Client: A phenylalanine, the first of an adjacent pair on a strand, stands out at this site on my target, a DUF4279 domain-containing protein from Pseudomonadota.

The target sequence is MESYIELSVISSILCSDEIVNFLGMPADKNWNTGDKIENTIMVEKESGWLIKSKKIKNVELDIQINSIINRIKGIEYKFKEISTLNETDVQLSAVIYYEEEPPLFFKKEIITWLSEIGASVDIDLYAI

My 63-residue starting minibinder is MVVRLRNGRWEEVEVKLDGRTFEAAFEGDSDDRAEVYVDEDGNLHIRVYSVSRDPRRIVLRFV

The two are predicted to dock like this:
Amino acid sequence: MESYIELSVISSILCSDEIVNFLGMPADKNWNTGDKIENTIMVEKESGWLIKSKKIKNVELDIQINSIINRIKGIEYKFKEISTLNETDVQLSAVIYYEEEPPLFFKKEIITWLSEIGASVDIDLYAI
Amino acid sequence: MVVRLRNGRWEEVEVKLDGRTFEAAFEGDSDDRAEVYVDEDGNLHIRVYSVSRDPRRIVLRFV
Repeated sequence: MESYIELSVISSILCSDEIVNFLGMPADKNWNTGDKIENTIMVEKESGWLIKSKKIKNVELDIQINSIINRIKGIEYKFKEISTLNETDVQLSAVIYYEEEPPLFFKKEIITWLSEIGASVDIDLYAI
Repeated sequence: MVVRLRNGRWEEVEVKLDGRTFEAAFEGDSDDRAEVYVDEDGNLHIRVYSVSRDPRRIVLRFV
């Protein structure tokens, strides 16, 4: 099983530079509305700001989530604030490639942290 | 918490976690199911029982 974690701020009203300025933190990856989606004829419908964990071959999502927690320690309130803006969402994404369907487990502390930053969680499961 | 399977069918389950309420819903075909619960320590468990190997997407939202 391989997995990785991304924390994203997605907006149809803010561009990526405005998100950076609001958070006071640069992105690992960003894009703006209208940017071409590589290898497609489609364009981005929203702007985005994203940081990510390293892709790890294991079943322990909480190690990867904790690395993200540590990266934003001290600015959680800014994520909560930006999440309240219209058409602007904070999202934690877990992408999981599995051979046998894994049980998913989120510690109370992680769920509390997600609520504190105003995040939804998006879990993508891919059988390999 | 909203639990969404990629097949487009919703089932809502309300979950209270650490003084917050989650609503869970499944989106997908009738044959997929998931178990969603909060244990006595307040941890969230999700287990998906799928009838195919199609990609699955689960969305958690606080309410």

Consultant: The binder's fourth strand pairs with the target strand bearing Phe105, and its fifth with target residues Val121 to Leu125. All structures and binding effects here are computational predictions, not measurements.

Client: The first trial is N43Y. How does it fare?

Consultant: It is predicted to be strongly deleterious. Binder Asn43, on the fourth strand, rests against target Phe105 and Lys107 and hydrogen-bonds to the Lys108 backbone. Tyrosine yields no reliable complex, perhaps because its ring is too bulky.

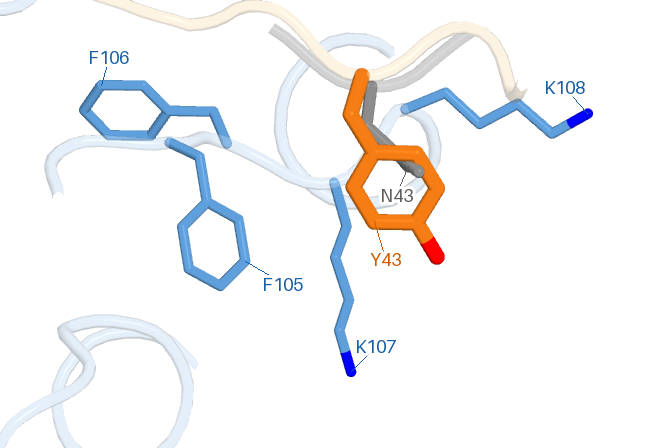
N43Y near target Phe105 to Lys108, with the old side chain gray, the new one orange and the target blue. The close-ups each come from a single predicted structure, whose polar contacts are dashed; only those that persist from model to model count as bonds in the text.

Client: And L60Q, on the fifth strand?

Consultant: That is a poorer predicted binder. Glutamine keeps the backbone hydrogen bond to target Val121 but loses leucine's packing against it, suggesting a preference for nonpolar side chains.

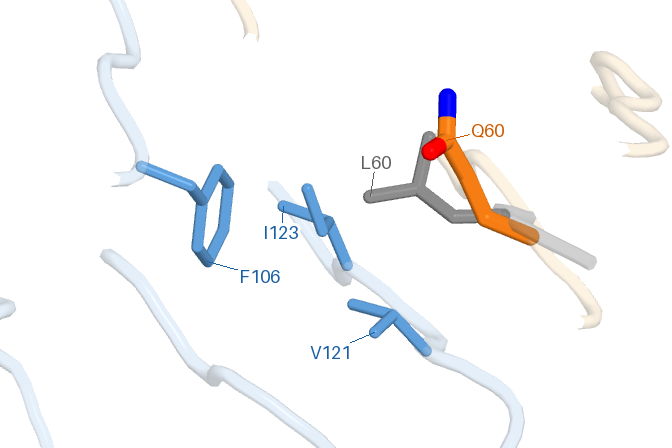
L60Q with target Phe106, Val121 and Ile123.

Client: What about N43I+F62Y?

Consultant: The pair is predicted to be strongly deleterious. It replaces both Asn43 and the binder's Phe62, which lies against target Ile111, Leu114 and Ser115. No dependable pose emerges, and either mutation could be responsible.

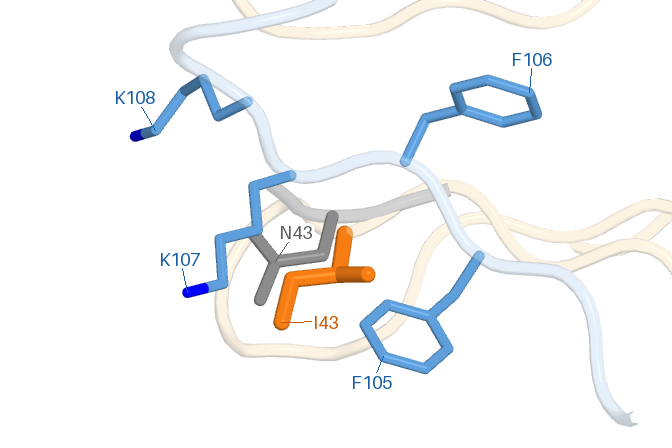
N43I beside target Phe105 to Lys108.

Client: H45N, on the fourth strand?

Consultant: It is predicted to be beneficial and joins the parent sequence, the best design so far. Asparagine leans on target Phe105 as histidine does, and binder Leu17 gains contact with target Lys108. These contacts leave the cause unclear.

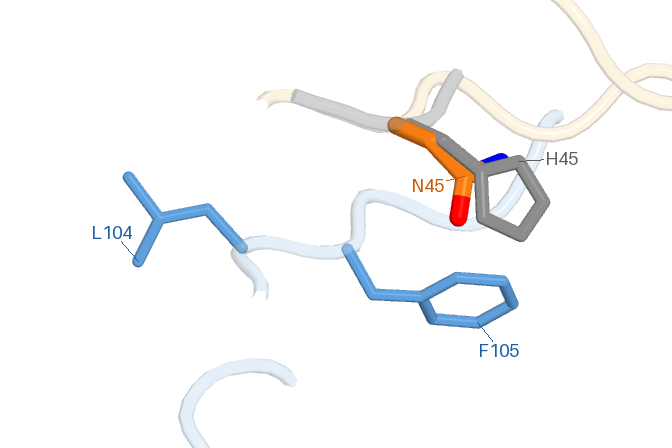
H45N with target Leu104 and Phe105.

Client: How about N43Y+L60Y?

Consultant: This is a far poorer predicted binder. No credible complex remains to preserve the contacts with target Phe105 or Val121. N43Y does that alone, so we learn little about Tyr60.

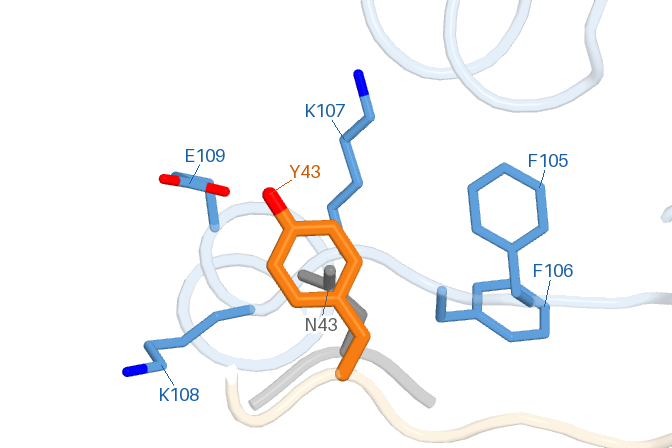
N43Y near target Phe105 to Glu109.

Client: V15I+N43Q?

Consultant: Together they are predicted to be deleterious. Loop position 15 loses its faint touch on target Ile111. The longer Gln43 keeps target Lys107 but gives up Phe105 and the Lys108 hydrogen bond. Binder Leu44 and Ile46 also lose packing, so the neighboring strand may sit less snugly.

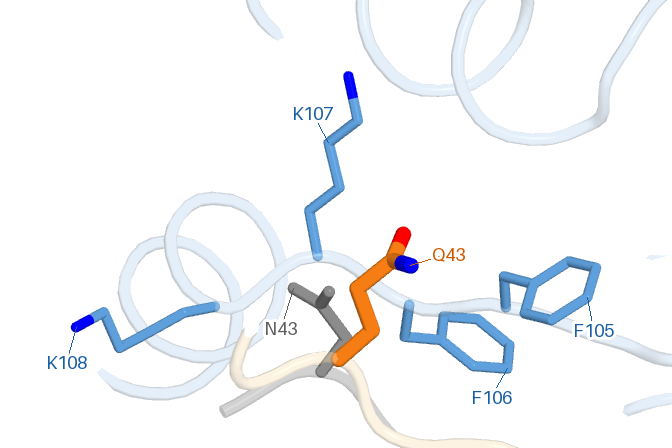
N43Q beside target Phe105 to Lys108.

Client: What does I58F do on the fifth strand?

Consultant: It makes a poorer predicted binder. Both residues pack against target Ile123 and bond to its backbone, so the contacts offer no explanation. A flat ring may fit less well than a branched chain.

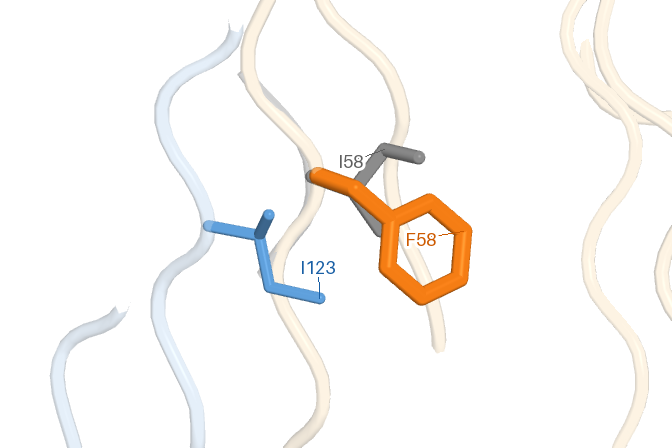
I58F with target Ile123.

Client: And I46V+P55A?

Consultant: They are predicted to be strongly deleterious. On the fourth strand, the shorter Val46 keeps its backbone bond to target Leu104 but no longer packs against it. Loop residue Ala55 still meets target Tyr126, while nearby binder Arg53 releases target Glu99 and Ala127. Both trims may contribute.

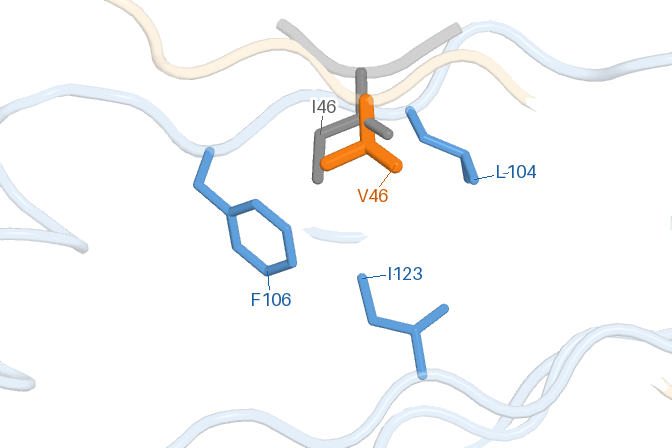
I46V with target Leu104, Phe106 and Ile123.

Client: L60R?

Consultant: That is a much poorer predicted binder. Position 60 leaves target Val121 and the pose shifts, with binder Val2 taking over the backbone pairing. As with glutamine, a polar side chain seems unsuited to this hydrophobic spot.

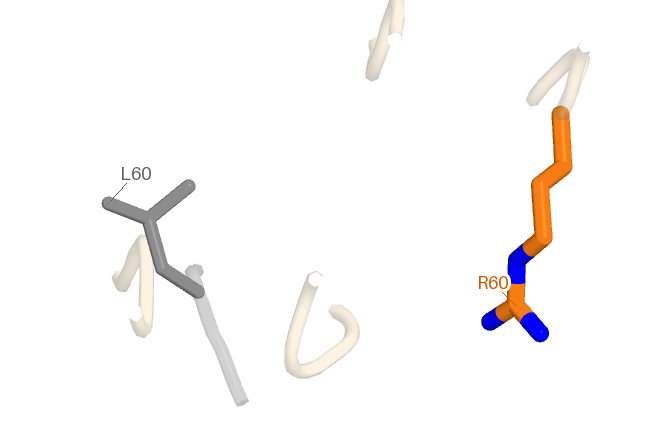
L60R, with the old binder overlaid on the new pose and no target residue close enough to draw.

Client: What about I58Y?

Consultant: It is predicted to be strongly deleterious. Tyrosine reaches target Leu104 and Leu125 as well as Ile123, while binder Ser50 loses its hydrogen bonds to target Glu101. Both aromatics may crowd this position, with tyrosine also bringing a hydroxyl among nonpolar neighbors.

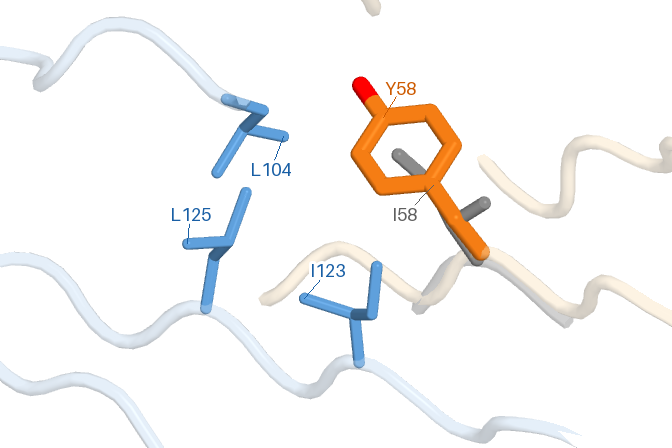
I58Y with target Leu104, Ile123 and Leu125.

Client: R20V+F22L?

Consultant: This is a better predicted binder and becomes the parent sequence. Loop residue Arg20 hydrogen-bonds to target Ser115, which valine only grazes. On the second strand, neither the parent's Phe22 nor Leu22 holds a steady target contact. Binder Leu17 moves from target Lys108 to Thr112, so the loop may settle differently, but neither mutation can be credited alone.

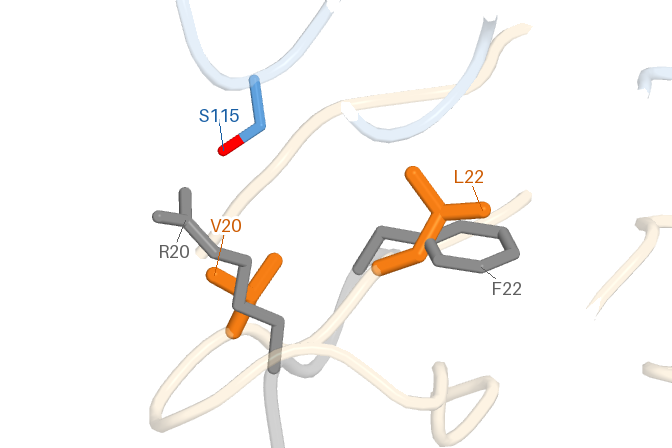
R20V+F22L with target Ser115.

Client: How does E14R fare?

Consultant: The charge reversal is predicted to be deleterious. Neither side chain at this loop position steadily touches the target. Binder Leu17 loses target Thr112 while other contacts form, so any effect is probably indirect.

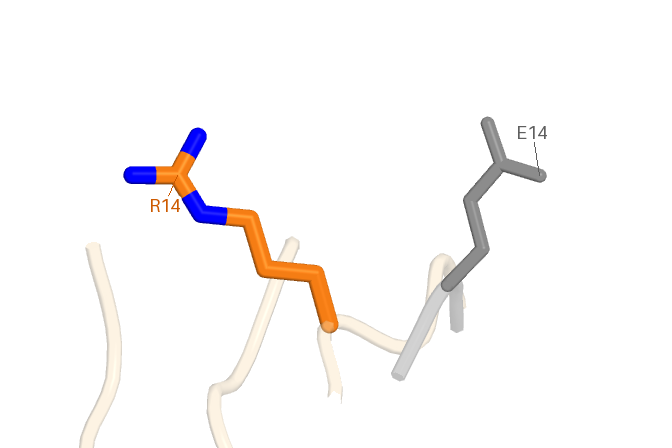
E14R, with the old binder overlaid on the new pose and no target residue near enough to show.

Client: R56F+R57K, on the fifth strand?

Consultant: The pair is predicted to be neutral, so the parent sequence stays. Phe56 preserves arginine's packing and backbone bond with target Leu125. Lys57 keeps the salt bridge to target Asp122 and adds one to Asp124, suggesting either positive residue suits these acids.

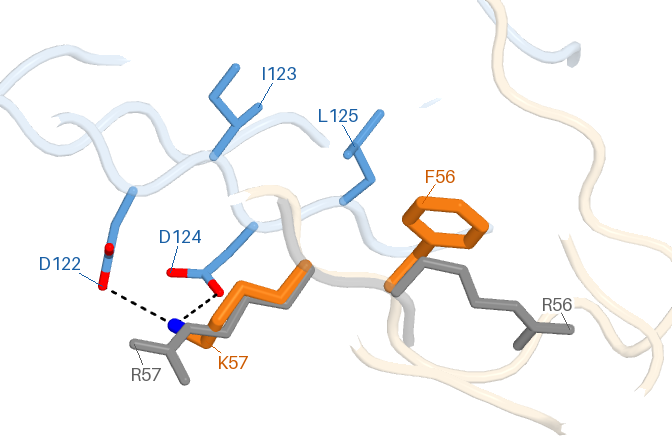
R56F+R57K with target Asp122 to Leu125.

Client: N43H+L44F?

Consultant: That gives a poorer predicted binder. His43 reproduces asparagine's contacts, and Phe44, like leucine, pairs with target Phe106 and packs against it and Ile111. Binder Ile46 loses its packing on target Leu104, however, so the added bulk may displace the fourth strand.

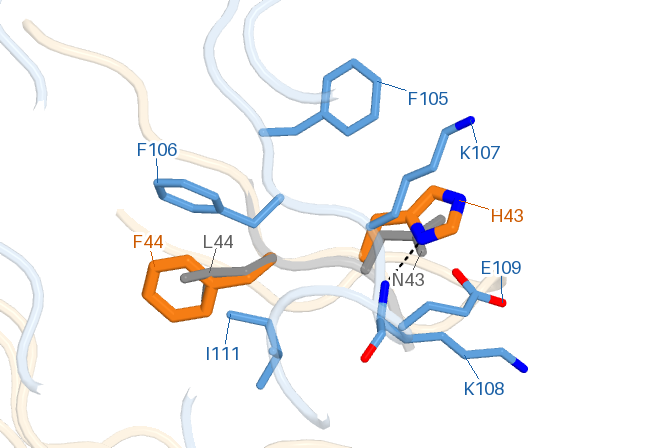
N43H+L44F with target Phe105 to Glu109 and Ile111.

Client: And F62P?

Consultant: It is predicted to be deleterious. Phenylalanine covers Ile111, Leu114 and Ser115 on the target helix, whereas proline merely brushes Ala119 and Ser120. It is probably too small to cover that patch.

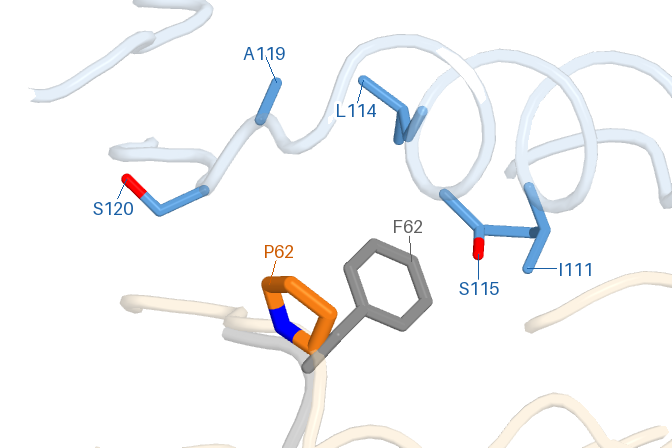
F62P with target Ile111, Leu114, Ser115, Ala119 and Ser120.

Client: V48N+R61T?

Consultant: This is a far poorer predicted binder. On the fourth strand, Asn48 skims target Glu101 and Leu125 as valine does; on the fifth, Thr61 drops arginine's slight contact with target Ser120. Such small changes hardly explain the result, though asparagine may weaken the binder's own sheet.

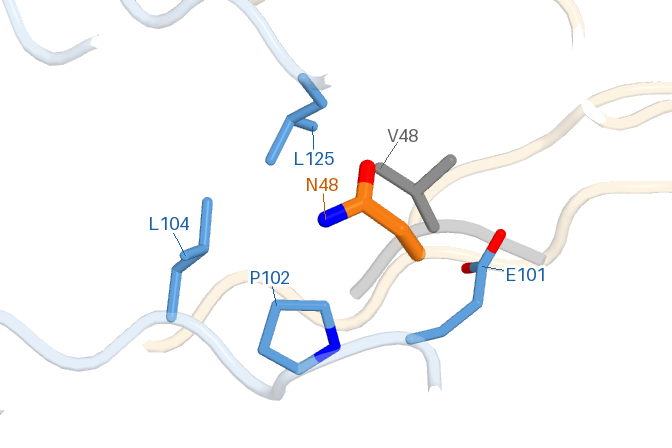
V48N with target Glu101, Pro102, Leu104 and Leu125.

Client: What about N43T+V59L?

Consultant: They are predicted to be beneficial and enter the parent sequence. Thr43 keeps target Phe105 and Lys107 without the Lys108 hydrogen bond, though binder Lys16 now bonds to that residue. On the fifth strand, Leu59 packs against target Asp122, which valine scarcely reaches. Binder Arg57 also gains target Asp124, and Leu60 gains Phe106, while Asn45 leaves Phe105. The strands may seat better, through either mutation or both.

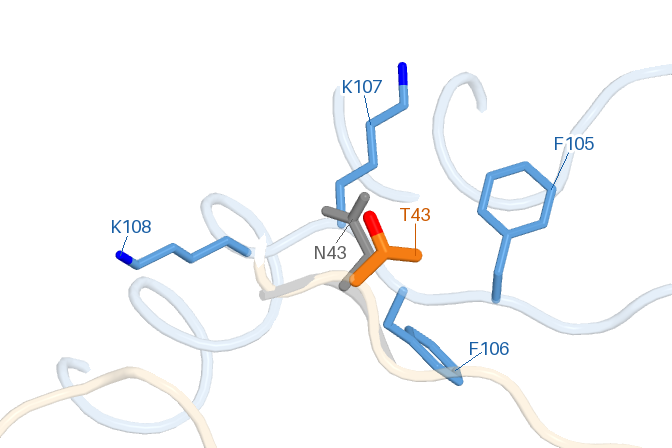
N43T beside target Phe105 to Lys108.

Client: L17M+F62Y?

Consultant: The result is a poorer predicted binder. Leu17 packs against target Lys108, Ile111 and Thr112, but methionine keeps only Thr112. Tyr62 retains target Leu114 and Ser115 while trading packing on Ile111 for a hydrogen bond to its backbone. Uncovering Ile111 may be the shared cost.

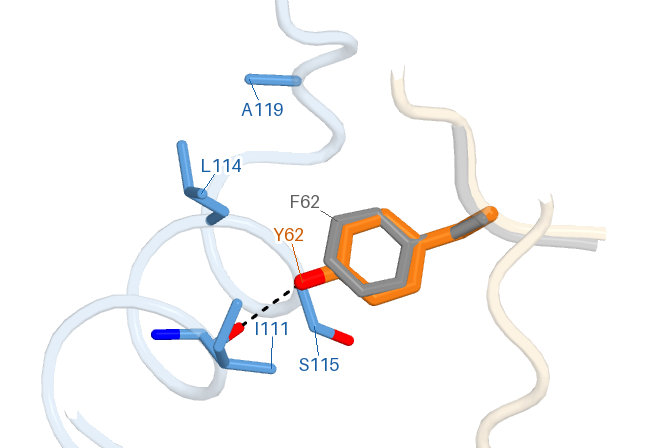
F62Y with target Ile111, Leu114, Ser115 and Ala119.

Client: Which design is best overall?

Consultant: The one carrying R20V+F22L+N43T+H45N+V59L, a far better predicted binder than the start, with a confidently modelled interface.

Its sequence is MVVRLRNGRWEEVEVKLDGVTLEAAFEGDSDDRAEVYVDEDGTLNIRVYSVSRDPRRILLRFV

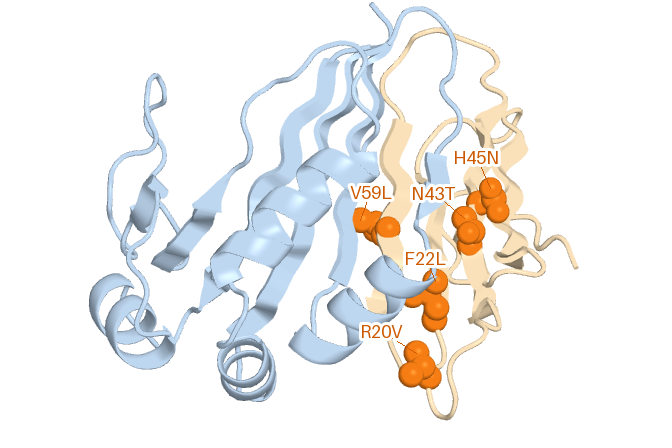
The final complex, with the target pale blue, the binder pale orange and side chains that differ from the start as orange spheres.

Client: So what does this target want from a binder?

Consultant: The predictions favor two strands paired to the target's backbone and lined with aliphatic side chains: binder Leu44 and Ile46 against target Phe106 and Leu104, and Ile58 and Leu60 against Ile123 and Val121. They favor covering the helix around target Ile111 with binder Leu17 and Phe62, and a compact polar residue, threonine or asparagine, at binder position 43. Asparagine is preferred to histidine at 45, and a positive charge at 57 suits target Asp122 and Asp124. Binder Ser50 and Arg53 add hydrogen bonds around target Glu99, Glu101 and Ile128.

They disfavor tyrosine at binder position 43, aromatics at 58, polar or charged residues at 60, proline at 62 and arginine at 14. Enlarging 44 or shortening 46 also looks unfavorable, though each appears only alongside another mutation.